# A nanobody on the helices and loops of homoserine O-acetyltransferase

The surface this nanobody covered on bacterial homoserine O-acetyltransferase was largely hydrophobic: a helix rich in aromatic side chains, flanked by loops and neighboring helices. The structures and mutation effects described here all came from computation, and none was measured in an experiment.

Target sequence: MLVNQIGNGLSTSANNAPEPISGGHFPKVRIEDDVKAQYQLLTAHFGITQLELVVGGSMGAQQTYEWIVRYPDFMRKAAPIAGYAKNSEHDFIFTQTLMDTISSDPHFKDGFYDQAEMVPALKRQGNLWNVMGYSPEMFRQKAYQALGFDTAEAFAKGFTEEYFAVMDPNVLQTCAWKWQRGDVSRNTGGDLAAALGRVKAKVFVMPIDHDMFFIEEDCRLEQELIPNSEFRPLKTIWGHLGLFGMDKGYLDQVDRHLKELLSL

Starting nanobody: QVQLQESGGGLVQPGGSLRLSCAASGSISGIPLMGWYRQPPGKQREWVATIFPNGRAIYADSVKGRFAISRDNAKNTVYLQMNDLKPEDTAVYYCNADSLFSDSWGQGTQVTVSS

Backbone model:
Amino acid sequence: MLVNQIGNGLSTSANNAPEPISGGHFPKVRIEDDVKAQYQLLTAHFGITQLELVVGGSMGAQQTYEWIVRYPDFMRKAAPIAGYAKNSEHDFIFTQTLMDTISSDPHFKDGFYDQAEMVPALKRQGNLWNVMGYSPEMFRQKAYQALGFDTAEAFAKGFTEEYFAVMDPNVLQTCAWKWQRGDVSRNTGGDLAAALGRVKAKVFVMPIDHDMFFIEEDCRLEQELIPNSEFRPLKTIWGHLGLFGMDKGYLDQVDRHLKELLSL
Amino acid sequence: QVQLQESGGGLVQPGGSLRLSCAASGSISGIPLMGWYRQPPGKQREWVATIFPNGRAIYADSVKGRFAISRDNAKNTVYLQMNDLKPEDTAVYYCNADSLFSDSWGQGTQVTVSS
Repeated sequence: MLVNQIGNGLSTSANNAPEPISGGHFPKVRIEDDVKAQYQLLTAHFGITQLELVVGGSMGAQQTYEWIVRYPDFMRKAAPIAGYAKNSEHDFIFTQTLMDTISSDPHFKDGFYDQAEMVPALKRQGNLWNVMGYSPEMFRQKAYQALGFDTAEAFAKGFTEEYFAVMDPNVLQTCAWKWQRGDVSRNTGGDLAAALGRVKAKVFVMPIDHDMFFIEEDCRLEQELIPNSEFRPLKTIWGHLGLFGMDKGYLDQVDRHLKELLSL
Repeated sequence: QVQLQESGGGLVQPGGSLRLSCAASGSISGIPLMGWYRQPPGKQREWVATIFPNGRAIYADSVKGRFAISRDNAKNTVYLQMNDLKPEDTAVYYCNADSLFSDSWGQGTQVTVSS
């Protein structure tokens, strides 16, 4: 079961909350709050007592780590894909920079903006995703041409900028704030080794090799702290945004690893 | 997260045409990518076409020039016009709505191209 995150556009968020918590006044929500809400839904409403597999990519991987640390007896297996158990200082600075593309625009007005006036700020954030969300190798090989874009600039403007241009600034802010504060060591008073040591599930730690959001080596170091785990890196030149599945080889690797995990 | 419902599938002869519709339960104007995927018998799901809010569309090579995706934000509906259909276009066709942190899929509609 996949439960929608608190504060995105499909649940209560800064733009669909009633006053006084609408707009820029929406309460801050952490990864652990989402996982607690999901646990209450599964146990109290559906009466579920154990899961076979927990899997998620990006912020879903941050949730996967929180699940296996907070509720270690609730699942048999887990596969965090392209995400951290505890965010790095580099990732915090990156996500803060993403938030600043929105909040530094005078049209943002502390979250009480006119959507049309925010399009330039949204495109500026989209361009940071162009830099960090793909990889230098993807651009060097011109892999974007398979999507119908002749040049890197045409891809950056016509694909990524247009993707961000219609997004909700307040949803971006709440998601980035939540992302940058992913930290399972909060379960153990800041001791990451102790937190990951609680994990009982069989875990495949599955970073992306070209990922510039969640670095492969950082994920390997976290995997070493998880008792019953294997390091299963995924190879794609698409970097973090390979999660969108434009690389068939990436999808085949994910499928192969998850089938193996389910067979154990 | 929007709910998606596909319709318009069916049996058609090679060279024929079909138009698929995808009705959304809510506004699609703020959804960056709407698209169509298909799952041929015994194969993995594959990308077919994607449309942006501004009407820009991109296509898989196998359907380029034969298929046209369109988006009506006022009706919260996405369409796939499929022309010059071939037996290899036989699949379950799925509508997709993608935003940065969530992904929505319809239940699918069967398209069968057979003489």

Residues are numbered sequentially along each chain, without an antibody numbering scheme. At the start, the nanobody's CDR1 loop lay against the target's Tyr163 and Val166, and CDR2 ran from Val166 past Glu162 and Phe159 to Leu147 and Phe149. CDR3 met the target's Tyr163 and reached toward Trp129, Met59 and Cys175. Each round mutated the best design so far and was compared with it.

## The CDR loops along the target's aromatic helix

Round 1 changed proline 32 to asparagine and leucine 100 to isoleucine, a pair predicted to destabilize the complex severely. The nanobody's Pro32, in CDR1, had rested on the target's Tyr163 and Val166. Leu100, in CDR3, had nestled among the target's Trp129, Tyr163, Phe164 and Met167, with a backbone hydrogen bond to Tyr163. The variant could not be placed reliably on the target, and this round alone could not separate the two mutations.

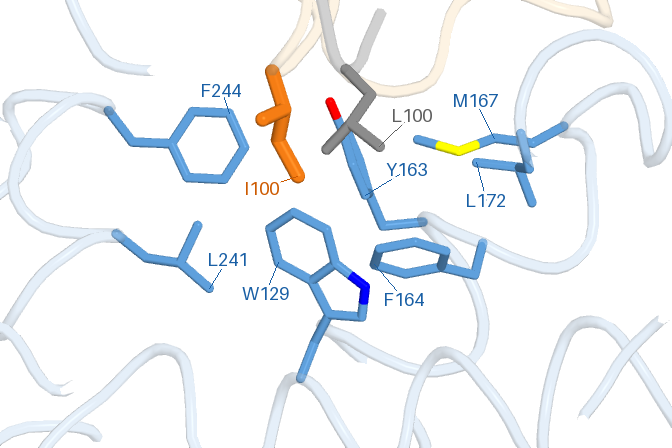
Leucine 100 to isoleucine near the target's Trp129, Tyr163 and Phe164, with the old side chain in gray, the new one in orange and target residues in blue. In every panel, a dashed line is a polar contact in that particular model; the description keeps to bonds found in a majority of the models.

In round 2, isoleucine 58 to phenylalanine and phenylalanine 101 to isoleucine left computed binding about level. The larger residue 58, in CDR2, kept the target's Leu147 and Phe149 and added Phe159. Residue 101, in CDR3, stayed on the target's Cys175, traded Met59 for Val171 and made a backbone hydrogen bond to Asn8. Both sites remained hydrophobic, which may explain the tolerance. The starting design was retained.

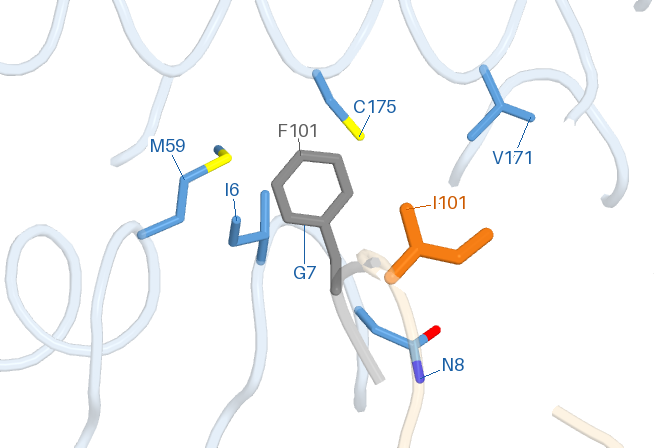
Phenylalanine 101 to isoleucine beside the target's Asn8, Met59, Val171 and Cys175.

Round 3, glycine 30 to lysine, was predicted to stabilize the complex and became the best design so far. This CDR1 position only grazed the target's Val166, before and after. The gains lay elsewhere: the nanobody's Leu33 met the target's Phe244, framework Tyr37 hydrogen-bonded to the Phe244 backbone, and framework Gln44 settled against the target's Asp252. Replacing a flexible glycine may have steadied the loop, but the lysine's own contacts did not explain the result.

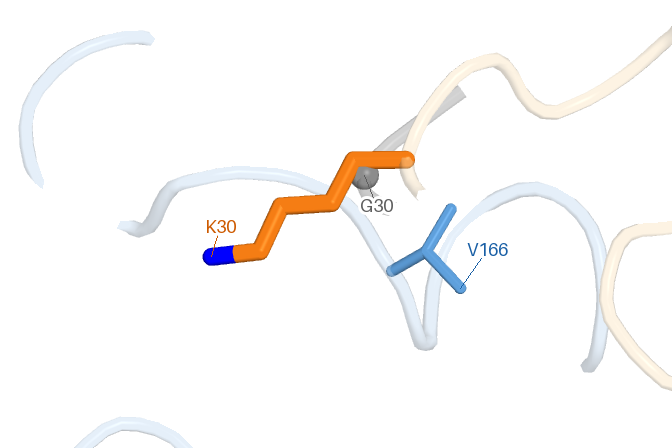
Glycine 30 to lysine near the target's Val166.

Round 4 took serine 99 to phenylalanine, and computed binding fell sharply. In the Lys30 design, this CDR3 serine had only brushed the target's Tyr163. The phenylalanine made a backbone hydrogen bond there, and the nanobody's Arg56 gained one to the backbone of the target's Gly148. However, the nanobody shifted and lost the contacts with the target's Phe244 and Asp252 gained in round 3. The ring was probably too bulky for the previous fit.

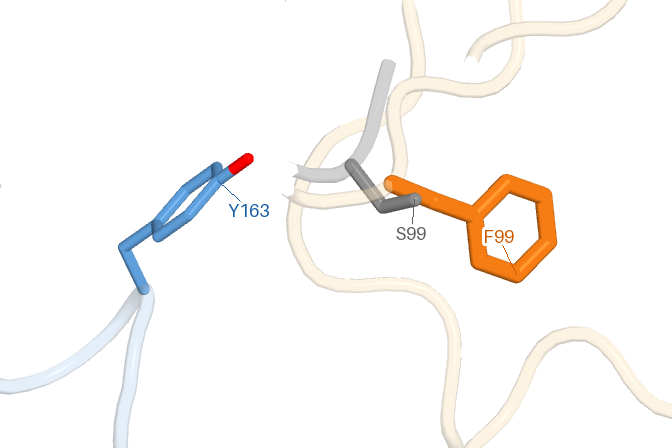
Serine 99 to phenylalanine next to the target's Tyr163.

## CDR1 and the hydrophobic end of CDR3

Round 5 paired leucine 33 to arginine with arginine 56 to lysine and was computed to be very unfavorable. The nanobody's Leu33 had touched the target's Tyr163 and Phe244, and Arg56 had lain on the target's Phe149. No dependable binding arrangement emerged. Putting a charge into the hydrophobic site at position 33 was a plausible cause, though the pair left that unproven.

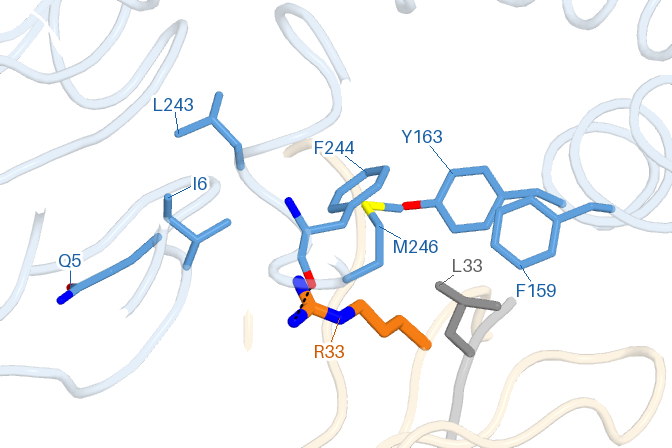
Leucine 33 to arginine among the target's Phe159, Tyr163 and Phe244.

In round 6, proline 32 to tryptophan together with phenylalanine 101 to serine was predicted to be highly harmful. The proline had fitted against the target's Tyr163 and Val166, while the phenylalanine had by now been lying on the target's Met167, Val171, Leu172 and Cys175. The nanobody's position became uncertain. Crowding by tryptophan, the loss of hydrophobic surface with serine, or both could have been responsible.

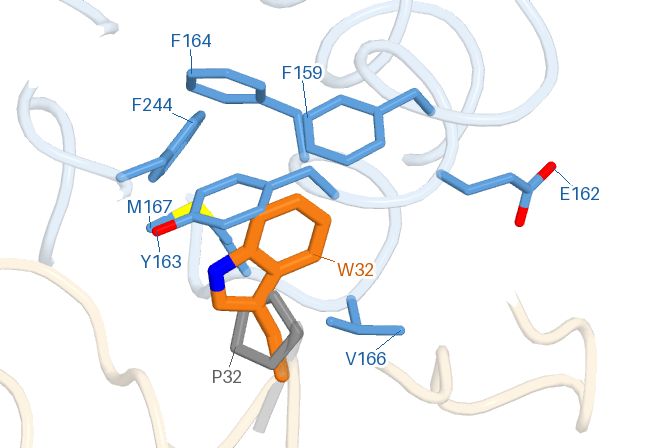
Proline 32 to tryptophan, with the variant laid onto the earlier design's pose, near the target's Tyr163 and Val166.

Round 7 tried leucine 33 to alanine alone, and computed binding dropped steeply. Alanine still touched the target's Tyr163 but no longer reached Phe244. The nanobody also lost Tyr37's hydrogen bond to that residue's backbone, Thr50's contact with the target's Met246 and Phe52's with Glu162. Leucine's nonpolar bulk apparently supported a wider stretch of the interface than its own contacts suggested.

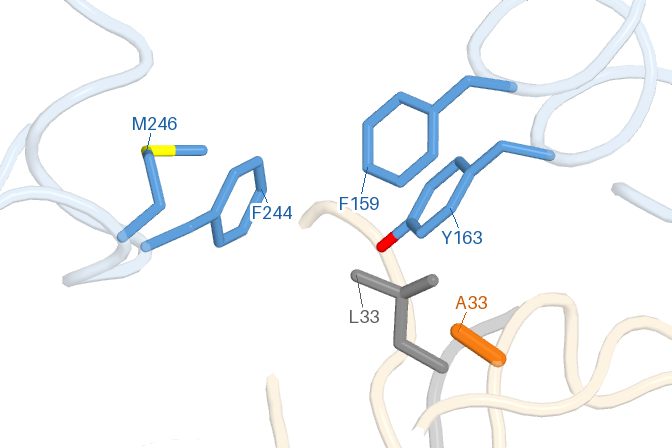
Leucine 33 to alanine near the target's Tyr163, Phe244 and Met246.

Phenylalanine 101 to leucine, in round 8, was predicted to be harmless but brought no gain, so phenylalanine stayed. Leucine held on to the target's Val171 and Cys175 while giving up Met167 and Leu172. Together with the isoleucine of round 2, this suggested that a medium-sized hydrophobic side chain was enough here.

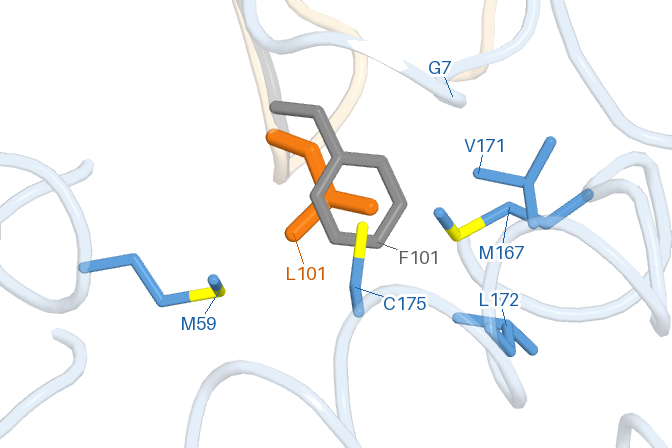
Phenylalanine 101 to leucine beside the target's Met167, Val171, Leu172 and Cys175.

Round 9, proline 32 to valine, was predicted to destabilize the complex greatly. Where proline had sat on the target's Tyr163 and Val166, the valine variant found no convincing placement. Valine is nonpolar and similar in size, so the important feature was probably proline's ring and its restraint on the CDR1 backbone. That reading also fitted the asparagine and tryptophan variants.

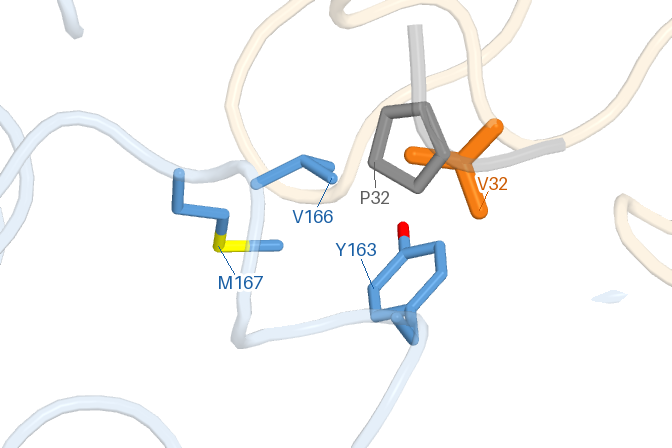
Proline 32 to valine near the target's Tyr163, Val166 and Met167.

## CDR2 over the target's Phe159 and Phe149

In round 10, phenylalanine 52 to leucine raised computed binding, and the leucine joined Lys30 in the best design so far. It kept the target's Phe159 and let go of Glu162. The nanobody's Leu33 now reached Phe159 too, Asn54 exchanged its hydrogen bond to Glu162 for simple packing, and Arg56 hydrogen-bonded to the backbone of the target's Gly148. The smaller side chain may have let its neighbors settle more closely.

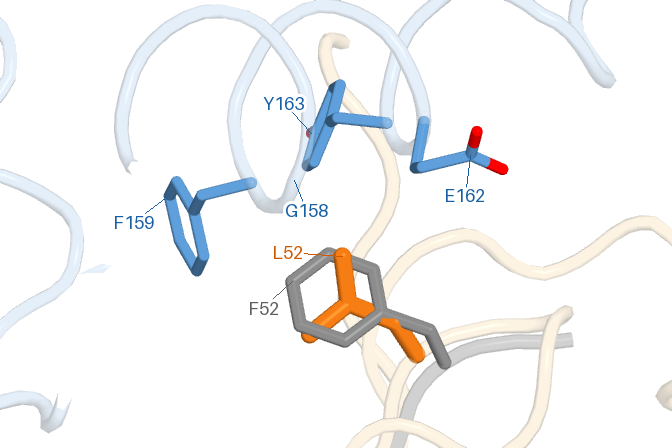
Phenylalanine 52 to leucine beside the target's Phe159, Glu162 and Tyr163.

Round 11 changed leucine 52 to tyrosine, which was computed to be strongly unfavorable. Tyrosine kept the target's Phe159, added a hydrogen bond to its backbone and touched Glu162. But the nanobody moved, pulling Leu33 and Tyr37 away from the target's Phe244 and Trp47 away from Met246. As in round 4, a bulky ring seemed to make a local bond at the cost of the broader fit.

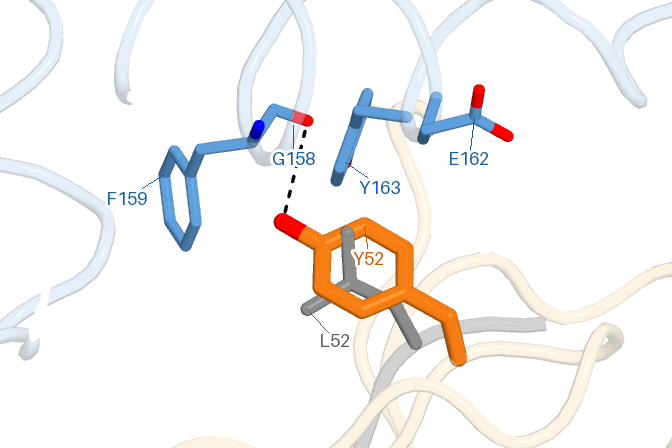
Leucine 52 to tyrosine near the target's Phe159 and Glu162.

Arginine 56 to lysine, tested alone in round 12, was predicted to be neutral and was not adopted. Lysine still lay on the target's Phe149 but lost the hydrogen bond to the Gly148 backbone, which therefore appeared dispensable. Although the background had changed, this pointed to the nanobody's Arg33 as the likely trouble in round 5.

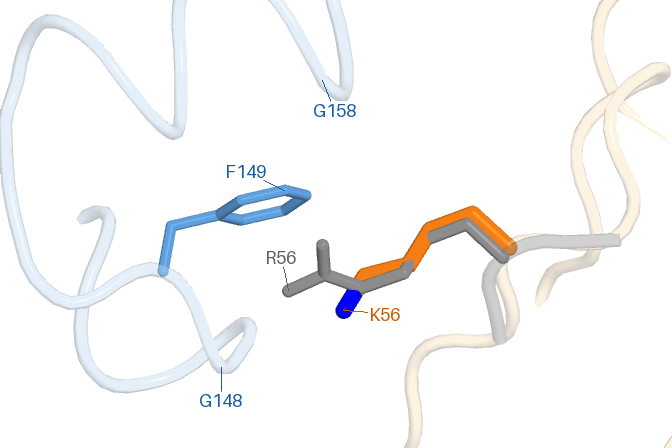
Arginine 56 to lysine next to the target's Gly148 and Phe149.

## The target's Trp129 pocket and the CDR2 side of the interface

Round 13 revisited leucine 100 to isoleucine by itself, with little change in computed binding, and leucine was kept. Isoleucine preserved the contacts with the target's Trp129, Tyr163 and Phe164, along with the backbone hydrogen bond. It lost the target's Met167, which the nanobody's Pro32 picked up. The pocket seemed to accept either isomer, making Asn32 the likelier cause of the round 1 result.

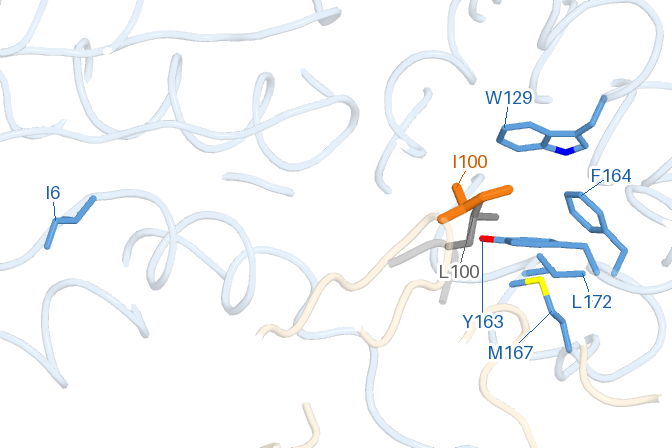
Leucine 100 to isoleucine among the target's Trp129, Tyr163, Phe164 and Met167.

Round 14 combined arginine 56 to valine with isoleucine 58 to alanine, and computed binding went down. Valine retained the target's Phe149 without the Gly148 bond. Ile58 had spanned the target's Leu147, Phe149, Phe159 and Met246, whereas alanine reached only Leu147. The nanobody's Asp98 also lost its hydrogen bond to the target's Tyr163, though Pro32 and Leu52 gained some packing. Leaving the hydrophobic patch underfilled was a reasonable explanation, but neither mutation was isolated.

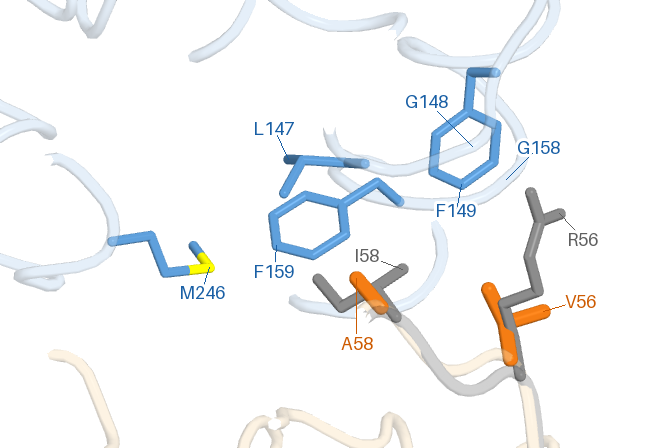
Isoleucine 58 to alanine and arginine 56 to valine near the target's Leu147, Gly148, Phe149 and Phe159.

In round 15, proline 53 to alanine and isoleucine 58 to methionine were predicted to be helpful, and both were carried forward. Alanine kept proline's contact with the target's Val166, while methionine covered the target's Leu147, Phe149 and Phe159 but not Met246. The nanobody shifted: Gln1 met the target's Leu10, Pro32 reached Met167, Gln44 hydrogen-bonded to the Asp252 backbone, and Asn54 left Glu162. A more flexible CDR2 may have eased this adjustment, though the credit belonged to the pair.

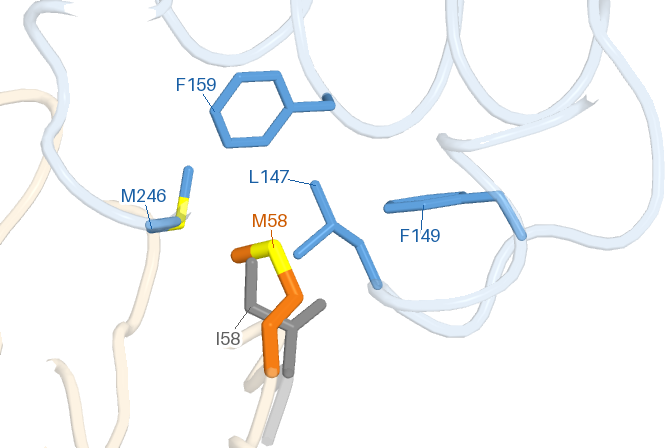
Isoleucine 58 to methionine beside the target's Leu147, Phe149, Phe159 and Met246.

Round 16, leucine 52 to proline with serine 99 to aspartate, was predicted to be very harmful. Leu52 had touched the target's Phe159 and Tyr163, but proline made no lasting contact. Aspartate, like serine, only skimmed the target. The nanobody moved, and although Asn54 regained the target's Glu162, Gln1 lost Leu10 and both Leu33 and Tyr37 lost Phe244. Lost packing, a distorted CDR2 or the new charge could each have contributed.

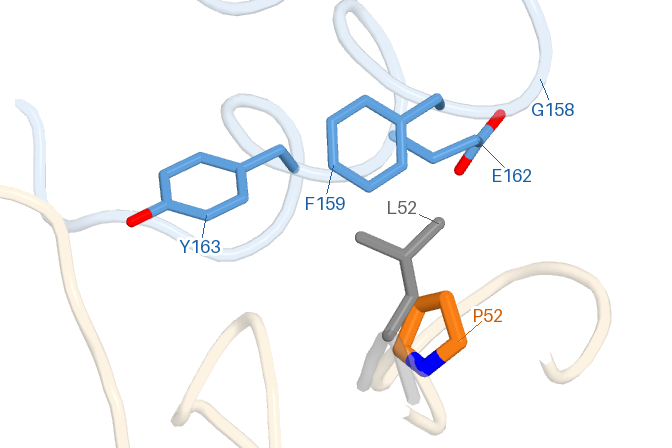
Leucine 52 to proline near the target's Phe159, Glu162 and Tyr163.

## The whole interface

The best design overall came from round 15 and carried glycine 30 to lysine, phenylalanine 52 to leucine, proline 53 to alanine and isoleucine 58 to methionine. Its computed binding was far above that of the start, and its interface was modelled with confidence.

Final nanobody: QVQLQESGGGLVQPGGSLRLSCAASGSISKIPLMGWYRQPPGKQREWVATILANGRAMYADSVKGRFAISRDNAKNTVYLQMNDLKPEDTAVYYCNADSLFSDSWGQGTQVTVSS

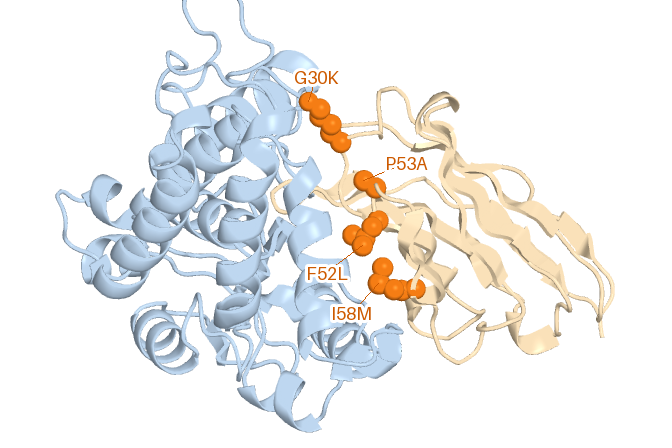
The whole final complex, with the target in pale blue, the nanobody in pale orange and the side chains that differ from the start as orange spheres.

For this target, the predictions favored a close hydrophobic fit around its Phe159, Tyr163 and Phe244. On the nanobody, that meant proline at 32, leucine at 33, and leucine over an aromatic ring at 52. Leucine or isoleucine suited position 100, and either of those or phenylalanine suited 101. Position 58 appeared to need a sizeable hydrophobic side chain, with methionine favored in combination with Ala53. Arginine or lysine served at 56, and lysine was preferred to glycine at 30.

The predictions argued against replacing the nanobody's Pro32, shrinking or charging position 33, and putting tyrosine at 52 or phenylalanine at 99. They also favored keeping the nanobody's Leu33 and Tyr37 seated on the target's Phe244. Whenever those contacts were lost, computed binding fell steeply, even if a new hydrogen bond formed elsewhere.